A minibinder for the molybdopterin synthase catalytic subunit

The surface we are covering combines a helix face, neighbouring loops and an exposed strand, with greasy and aromatic side chains set among charged ones. It belongs to the molybdopterin synthase catalytic subunit from Bacteroidota, and an 88-residue minibinder lays two helices across it. Every structure and binding outcome here is computed, not measured.

The target sequence: MIHIDLTDQPIDVAAALRTVEDDGAGAINTFIGAVRNKSTGRPVVRLEYEAYDSMALHQLRKVAEQAVEQWPMLKKVTVIHRKGTLYIGDVAVVVAVSTPHRAESFAACQYIIDTLKQVVTIWKKEFYEDGDVWVAAHP

The starting binder: EKVYLPEEEQKETVKYLERRLKYRLSKYKDKEINVSVDDKGKITVEVKVKGKEFKVTVGGKGVSKDELYDQILKRMIEFEKKVKDEVQ

Here is the predicted structure of the unmutated complex.
């Protein structure tokens, strides 16, 4: 029902979407977070994500469980977050959910990604062309 | 629950809190940060900035992993705000 992964490997988005397929689900919704070429107006060369792994995994599962409590019709939920070095265009996070009908798939997907950004302990370090290193952290 | 964090996870938590505080308080160059764990798994965070001392605790006897993470989310935000508000 719930699949959580914190991985240092590239995320296979198509595979992630397949994990939430269910015969009782008429809708699948997803959020795909990718690395952009700019942050705060400066060109970004690469990112490094560092995680407090035990807390991050716990919080990822907890957010998914809270979504199931709010939307009991959820069939399957997958959350995959990448850590380590990412370049422009790399996928950093995938949220995928399946529901019988479309409305709840949108609501649950948005809830999961919005809540993850508030509670999951994954830090972001941005590297710019001029060699600056900047660290941004979720809690 | 009777189960508290294994030693490896205690070390991970200490490292995370130290790094978080170095980042969140980065504008205070003369700061001292100390994070320690006692024999009951209680984690004590101490910060000294401009002659002022601040302390917060998380974990300890009878604190589950879920409770610990909730304490980290709430108490560290409040602690960091208190440090910033009191040190101008």
């Amino acid at each position: 029902m719930i699949h959580i992964d914190l991985t240092d490997q590239p995320i296979d988005v198509a595979a992630a979407l397949r994990t939430v397929e269910d015969d009782g689900a008429g809708a699948i919704n997803t959020f795909i977070g990718a690395v952009r070429n700019k942050s705060t107006g400066r060109p970004v060369v690469r990112l490094e994500y560092e995680a407090y792994d035990s807390m991050a995994l716990h919080q990822l599962r907890k957010v998914a469980e809270q979504a199931v409590e709010q939307w009991p019709m959820l069939k399957k939920v997958t959350v995959i977050h990448r850590k380590g070095t990412l370049y422009i265009g790399d996928v950093a996070v995938v949220v995928a959910v399946s529901t019988p009908h479309r409305a709840e798939s949108f609501a649950a997907c948005q809830y999961i990604i919005d809540t993850l950004k508030q509670v999951v302990t994954i830090w972001k370090k941005e590297f710019y062309e001029d060699g600056d290193v900047w660290v941004a952290a979720h809690p | 629950e009777k189960v508290y964090l294994p030693e490896e996870e205690q070390k991970e938590t200490v490292k995370y809190l130290e790094r978080r505080l170095k980042y969140r308080l980065s504008k205070y160059k003369d700061k001292e940060i100390n994070v320690s764990v006692d024999d009951k798994g209680k984690i004590t965070v101490e910060v000294k900035v401009k002659g002022k001392e601040f302390k917060v605790t998380v974990g300890g006897k009878g604190v589950s992993k879920d409770e610990l993470y909730d304490q980290i989310l709430k108490r560290m935000i409040e602690f960091e705000k208190k440090v910033k508000d009191e040190v101008q």

The binder's first helix runs past the target's Tyr52 and Trp123, and its second crosses Met55, His58 and Lys62. Substitutions are always in the binder, and the residues they touch are the target's. We compare each design with the parent sequence, meaning the best one so far.

1. We begin with valine in place of Ile72, which rests against the target's Met55. With valine installed, the binder is predicted to be far inferior, and we keep the starting sequence. No reliable bound arrangement emerges. Valine is only a methylene smaller, so the fit against Met55 may be very exacting.

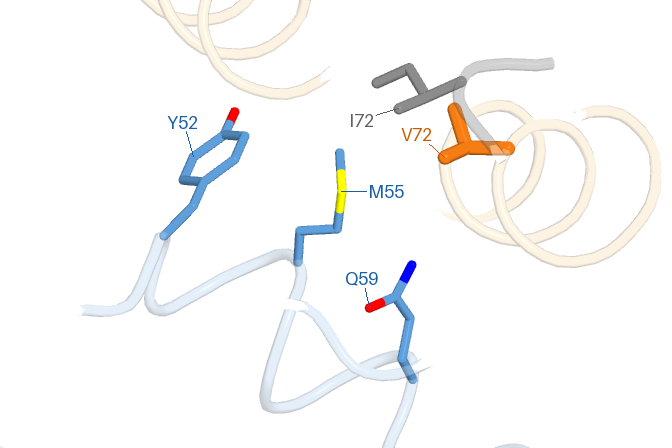
Valine in place of Ile72 near the target's Tyr52, Met55 and Gln59, with the old side chain gray, the new one orange and target residues blue. Only one of the repeated predictions is pictured each time, with dashes for its possible hydrogen bonds; the text goes by what most predictions agree on, which may be fewer bonds.

2. Next we look at proline in place of Ile77, a second-helix residue with no lasting target contact. The predicted call is much reduced binding, so the parent stays. The complex becomes uncertain. Proline lacks the amide hydrogen used in helical hydrogen bonds, and may disturb the helix in this particular sequence.

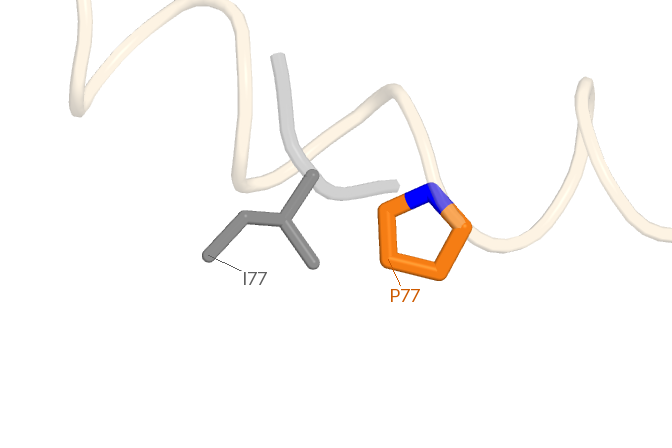
Proline in place of Ile77, laid onto the parent's pose, with no target residue near enough to draw.

3. This design has valine in place of Thr13, alanine in place of Tyr16, methionine in place of Leu73 and lysine in place of Arg75. Thr13 hydrogen-bonds to Tyr52. Tyr16 lies against Tyr52, Thr121 and Trp123 and bonds to the Pro139 backbone. Leu73 touches Met55, Val119 and Pro139, while Arg75 has no regular partner. The computed call on binding is favorable, and this becomes the parent sequence.

The binder shifts on the target. Val13 leans on Tyr52, Ala16 on Trp123, and Met73 on Gln59, Lys62 and Val119, while Lys75 stays unengaged. The binder's Glu9 and Arg20 gain hydrogen bonds, and its Asp66 loses a salt bridge to Lys62. Less bulk at 16 and a flexible chain at 73 may allow a better seating, though we cannot credit any one substitution.

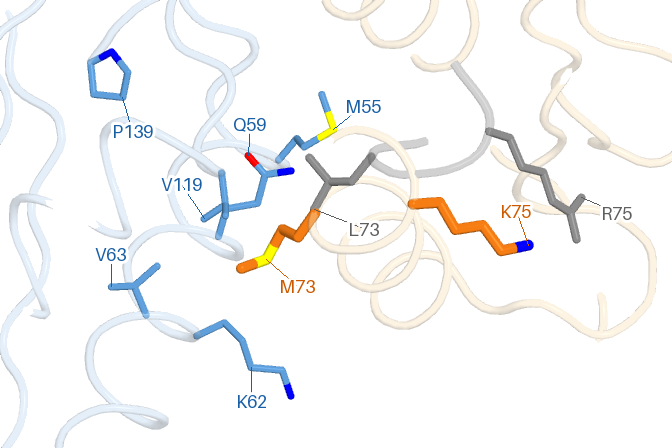
Methionine in place of Leu73 and lysine in place of Arg75, with the target's Met55, Gln59, Lys62 and Val119.

4. Now we put aspartate in place of Glu12, isoleucine in place of Val13, phenylalanine in place of Ala16 and glutamine in place of Arg24. Glu12 and Val13 touch Tyr52, Ala16 touches Trp123, and Arg24 hydrogen-bonds to Gln118 and the Lys117 backbone. Compared with the parent, this design is predicted to reduce affinity sharply, and we set it aside.

Asp12 and Ile13 still meet Tyr52, and Phe16 spreads from Ala51, Tyr52 and Met55 to Thr121 and Trp123. But Gln24 only grazes Ala136, and the hydrogen bonds made by the binder's Glu9, Arg20 and Arg24 disappear. Those losses may outweigh the added packing.

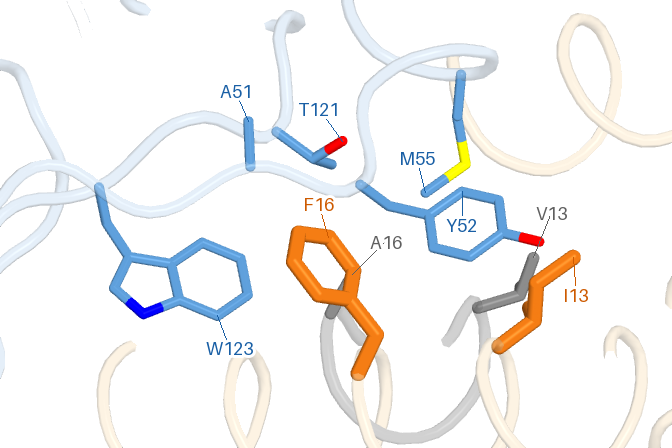
Phenylalanine in place of Ala16 and isoleucine in place of Val13, with the target's Tyr52, Met55, Thr121 and Trp123.

5. Here we have tyrosine in place of Ala16, which touches Trp123, and tryptophan in place of Ser26, a loop residue with no consistent contact. Bearing these substitutions, the binder is expected to bind much less strongly, and the parent stands.

Tyr16 contacts Tyr52, Met55 and Trp123 and hydrogen-bonds to Gln59 and the Val119 backbone, while Trp26 finds no partner. The binder's Glu9 loses Tyr52, and Arg24 loses a bond to Gln118. A ring at 16 may dislodge its neighbours, although the tryptophan could share the blame.

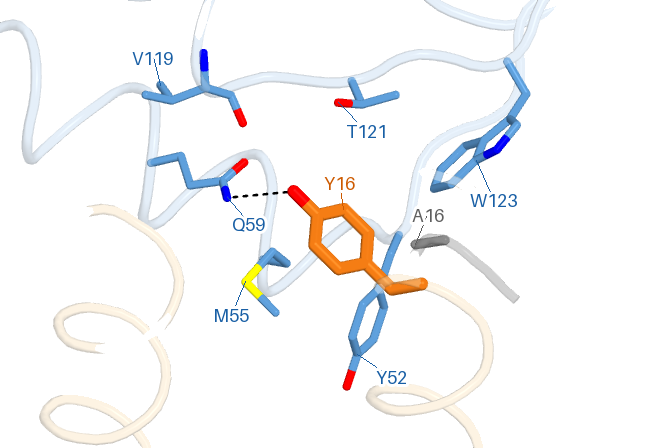
Tyrosine in place of Ala16, with the target's Tyr52, Met55, Gln59, Val119 and Trp123.

6. We try glutamine in place of Glu12, which lies on Tyr52, and lysine in place of Ile72, which lies on Met55. With both installed, the model gives a far inferior binder, so neither is kept. It finds no dependable placement. A charge against greasy Met55 is the likelier cause, but the two are not tested separately.

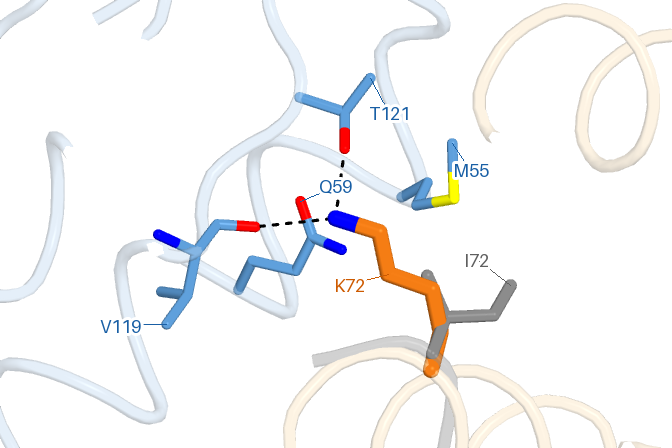
Lysine in place of Ile72, with the target's Met55, Gln59, Val119 and Thr121.

7. Consider arginine in place of Lys15, histidine in place of Asp66, lysine in place of Tyr69 and alanine in place of Met73. Lys15 just brushes Trp123, and Asp66 meets His58. Tyr69 covers Tyr52, Ser54, Met55 and His58, and Met73 reaches Gln59, Lys62 and Val119. The predicted call is a large loss of binding, and the parent remains. The docking is no longer credible, plausibly because so much of the second helix's packing goes at once.

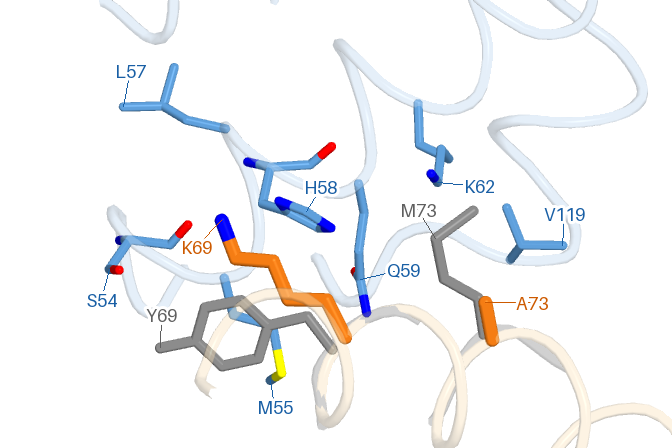
Lysine in place of Tyr69 and alanine in place of Met73, laid onto the parent's pose beside the target's Ser54, Met55, His58, Lys62 and Val119.

8. We evaluate glutamine in place of Met73, whose partners are Gln59, Lys62 and Val119. The computed call is unfavorable, so methionine stays. Gln73 keeps Lys62 and Val119 but misses Gln59, and the binder's Ile77 comes away from Gln118. The two side chains are similar in length, which suggests that this spot prefers a nonpolar thioether to an amide.

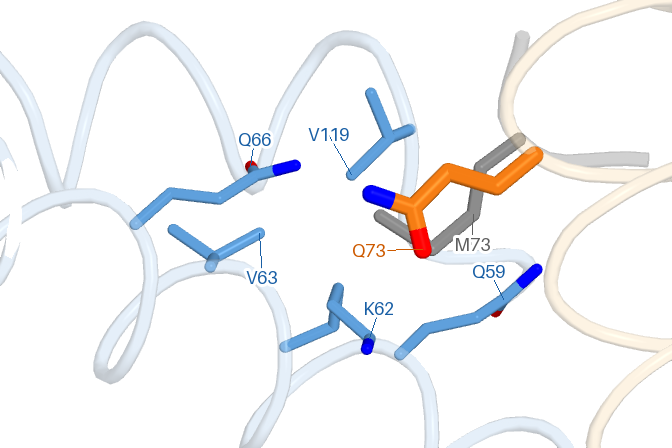
Glutamine in place of Met73, with the target's Gln59, Lys62, Val63, Gln66 and Val119.

9. Next comes phenylalanine in place of Ile72, the residue against Met55. Compared with the parent, it is predicted to reduce affinity greatly, and we drop it. No convincing complex forms. Smaller, charged and now larger replacements have all fared badly, so shape probably matters here as much as hydrophobicity.

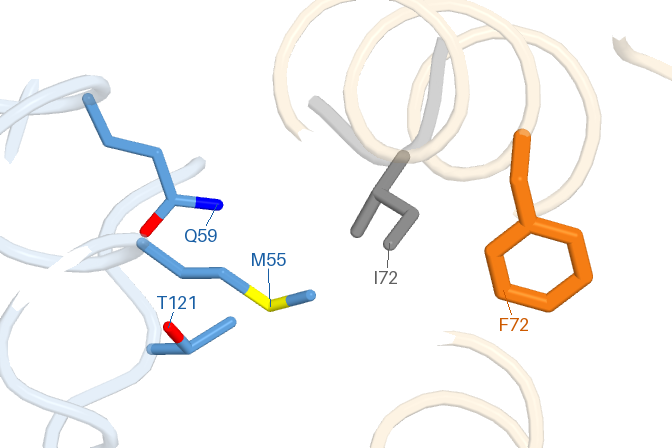
Phenylalanine in place of Ile72, with the target's Met55, Gln59 and Thr121.

10. This design puts lysine in place of Glu9, aspartate in place of Lys15, leucine in place of Arg24 and asparagine in place of Met73. Glu9 hydrogen-bonds to Tyr52, Lys15 skims Trp123, Arg24 bonds to Lys117 and Gln118, and Met73 sits against Gln59, Lys62 and Val119. Bearing all four, the binder is modelled to bind far less strongly, and we keep the parent. Its position cannot be pinned down. Leucine's side chain cannot hydrogen-bond and asparagine is short and polar, so either might contribute.

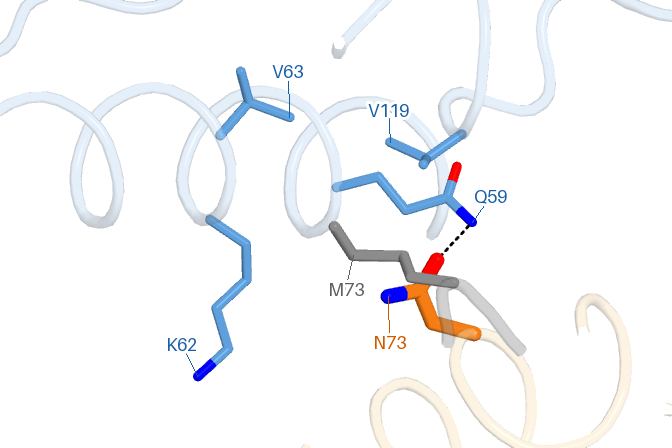
Asparagine in place of Met73, with the target's Gln59, Lys62, Val63 and Val119.

11. Now we take lysine in place of Arg19 and proline in place of Ile77. Arg19 forms a salt bridge with Glu50 and lies on Trp123, and Ile77 in this parent touches Gln118 and Val119. With the pair installed, the binder is predicted to be superior, and it becomes the parent sequence.

Lys19 preserves both interactions, despite the like charge of the target's nearby Lys125. Pro77 touches Val119. The binder's Tyr69 gains a backbone-mediated hydrogen bond with Gln59, while Arg24 loses a bond to Gln118. These contacts do not clearly explain the gain. Proline fared badly in design 2, so its effect seems to depend on the surrounding sequence and seating.

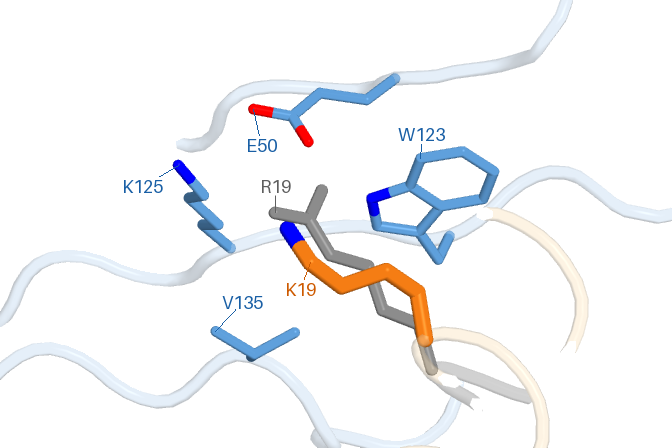
Lysine in place of Arg19, with the target's Glu50, Trp123, Lys125 and Val135.

12. We look at tryptophan in place of Glu9, which by now hardly reaches Tyr52. The predicted call is much weaker binding, so glutamate stays. Trp9 also makes only glancing contact with Tyr52, and the contacts leave the loss unexplained.

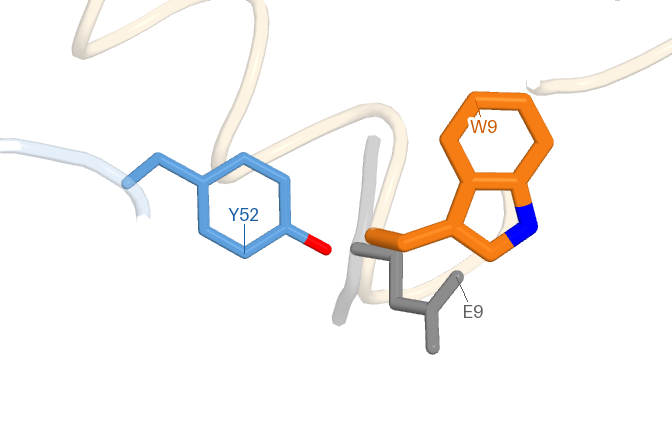
Tryptophan in place of Glu9, with the target's Tyr52.

13. We evaluate leucine in place of Ala16 together with lysine in place of Tyr69. Ala16 touches Trp123, while Tyr69 covers Tyr52, Ser54, Met55 and His58 and hydrogen-bonds to Ser54 and Gln59. The computed call is strongly unfavorable, and the parent is retained. No trustworthy complex results. Leucine may crowd the first helix, and lysine is probably a poor stand-in for a broad ring.

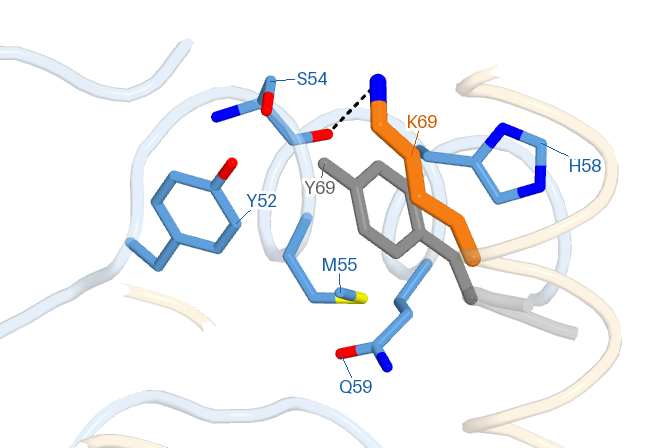
Lysine in place of Tyr69, with the target's Tyr52, Ser54, Met55, His58 and Gln59.

14. Here the only change is glutamine in place of Tyr69, the ring over Tyr52, Ser54, Met55 and His58. Compared with the parent, it is predicted to reduce affinity severely, and we keep tyrosine. The binder finds no well-defined seat. Glutamine can hydrogen-bond, so aromatic packing is likely what it lacks, as lysine does.

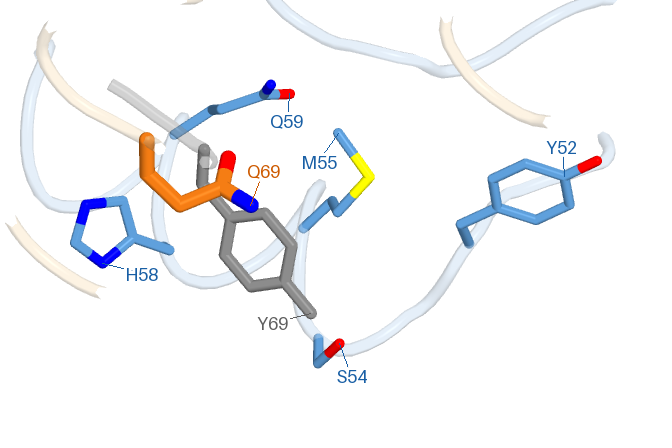
Glutamine in place of Tyr69, with the target's Tyr52, Ser54, Met55, His58 and Gln59.

15. Next is histidine in place of Asp66, which touches His58. Bearing this substitution, the binder is expected to bind far less strongly, and the parent is unchanged. The bound arrangement is again in doubt. An acid may suit the neighbourhood of the target's His58 and Lys62 better than a second imidazole does.

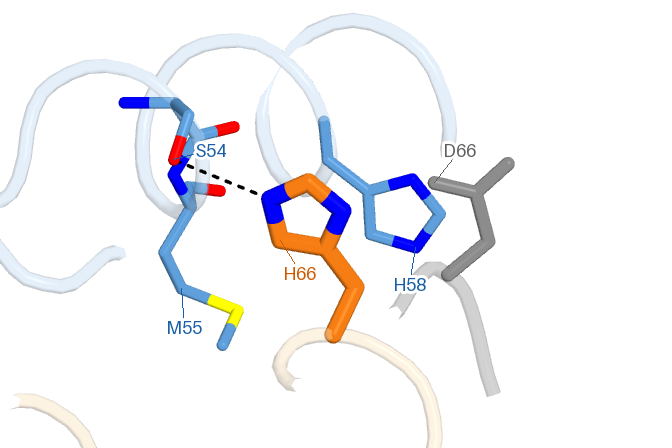
Histidine in place of Asp66, with the target's Ser54, Met55 and His58.

16. We put tyrosine in place of Arg20, which rests on Thr121 and hydrogen-bonds to the Gln118 backbone. With tyrosine installed, the binder is predicted to be superior, and we adopt it as the parent sequence.

Tyr20 keeps Thr121 but gives up the hydrogen bond. The binder's Tyr23 now settles on Trp123 and Lys124, while its Tyr69 leaves Tyr52. A rigid ring may seat this end of the helix better than flexible arginine does.

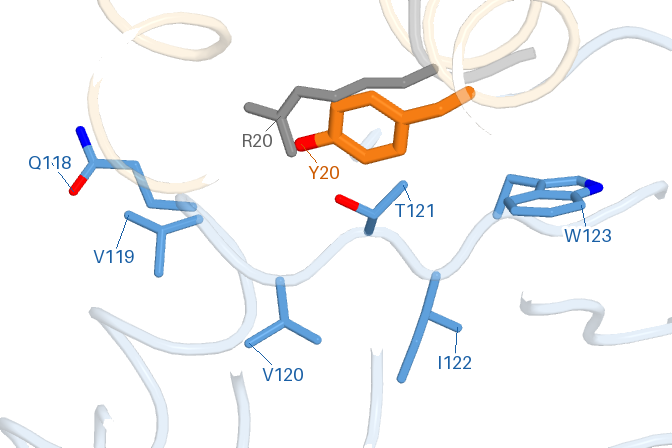
Tyrosine in place of Arg20, with the target's stretch from Gln118 to Trp123.

17. Consider glutamate in place of Lys19, methionine in place of Tyr23, glycine in place of Ser26 and glutamate in place of Asp66. Lys19 pairs with Glu50 and touches Trp123, Tyr23 lies on Trp123 and Lys124, Ser26 hydrogen-bonds to the Ala137 backbone, and Asp66 touches His58. The predicted call is about the same binding, so the parent stays.

Glu19 keeps Trp123 without the salt bridge, Met23 meets Trp123 and Pro139, Gly26 loses its contact, and Glu66 stays on His58. The binder's Tyr69 regains Tyr52, with a hydrogen bond. Gains may offset losses, or the lost polar contacts may matter little.

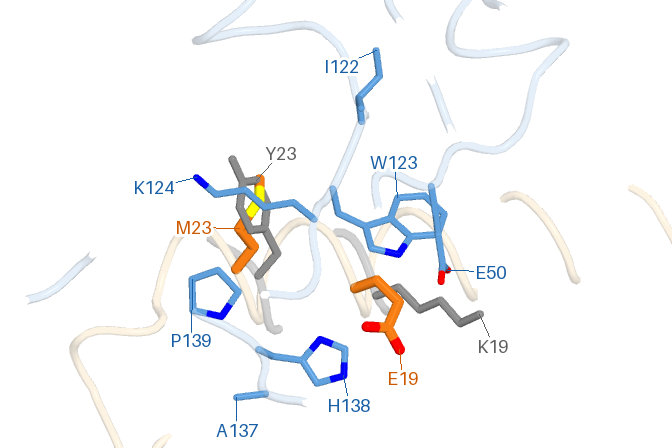
Methionine in place of Tyr23 and glutamate in place of Lys19, with the target's Glu50, Trp123, Lys124 and Pro139.

The best overall is design 16, which carries Val13, Ala16, Lys19, Tyr20, Met73, Lys75 and Pro77. It is predicted to bind far better than the start, with a confidently modelled interface.

Its sequence: EKVYLPEEEQKEVVKALEKYLKYRLSKYKDKEINVSVDDKGKITVEVKVKGKEFKVTVGGKGVSKDELYDQIMKKMPEFEKKVKDEVQ

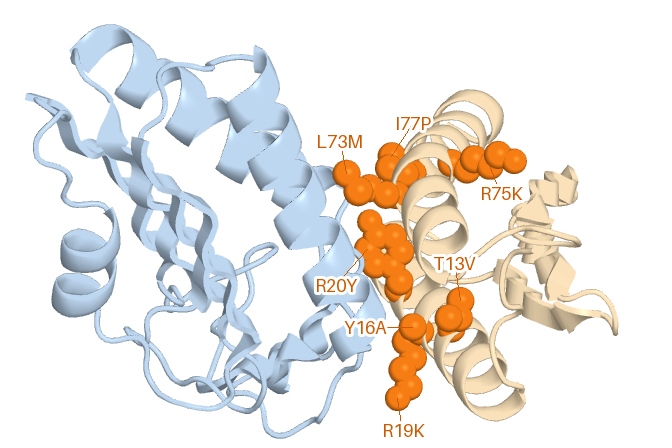
The final complex, with the target pale blue, the binder pale orange and the side chains that differ from the start as orange spheres.

So what does this target want? On the binder's second helix, the predictions favor isoleucine at 72 against the target's Met55, tyrosine at 69 over Ser54, Met55 and His58, and methionine at 73 reaching Val119. They favor an acid at 66 beside His58, and the binder's untested Asp70 pairs with Lys62.

On the first helix, they favor tyrosine at 20 against Thr121 and, with less certainty, valine at 13 against Tyr52 and a small residue at 16 against Trp123. The binder's Arg24 bonds to the target's backbone and seems worth keeping. Positions 19 and 23 cover Trp123 and appear more tolerant, even of losing the salt bridge to Glu50.

The predictions argue against resizing or charging 72, removing the ring at 69, and using polar residues at 73, histidine at 66 or tryptophan at 9. Bulk at 16 is suspect even when it adds contacts, and proline at 77 is favored only alongside the other changes it carries here.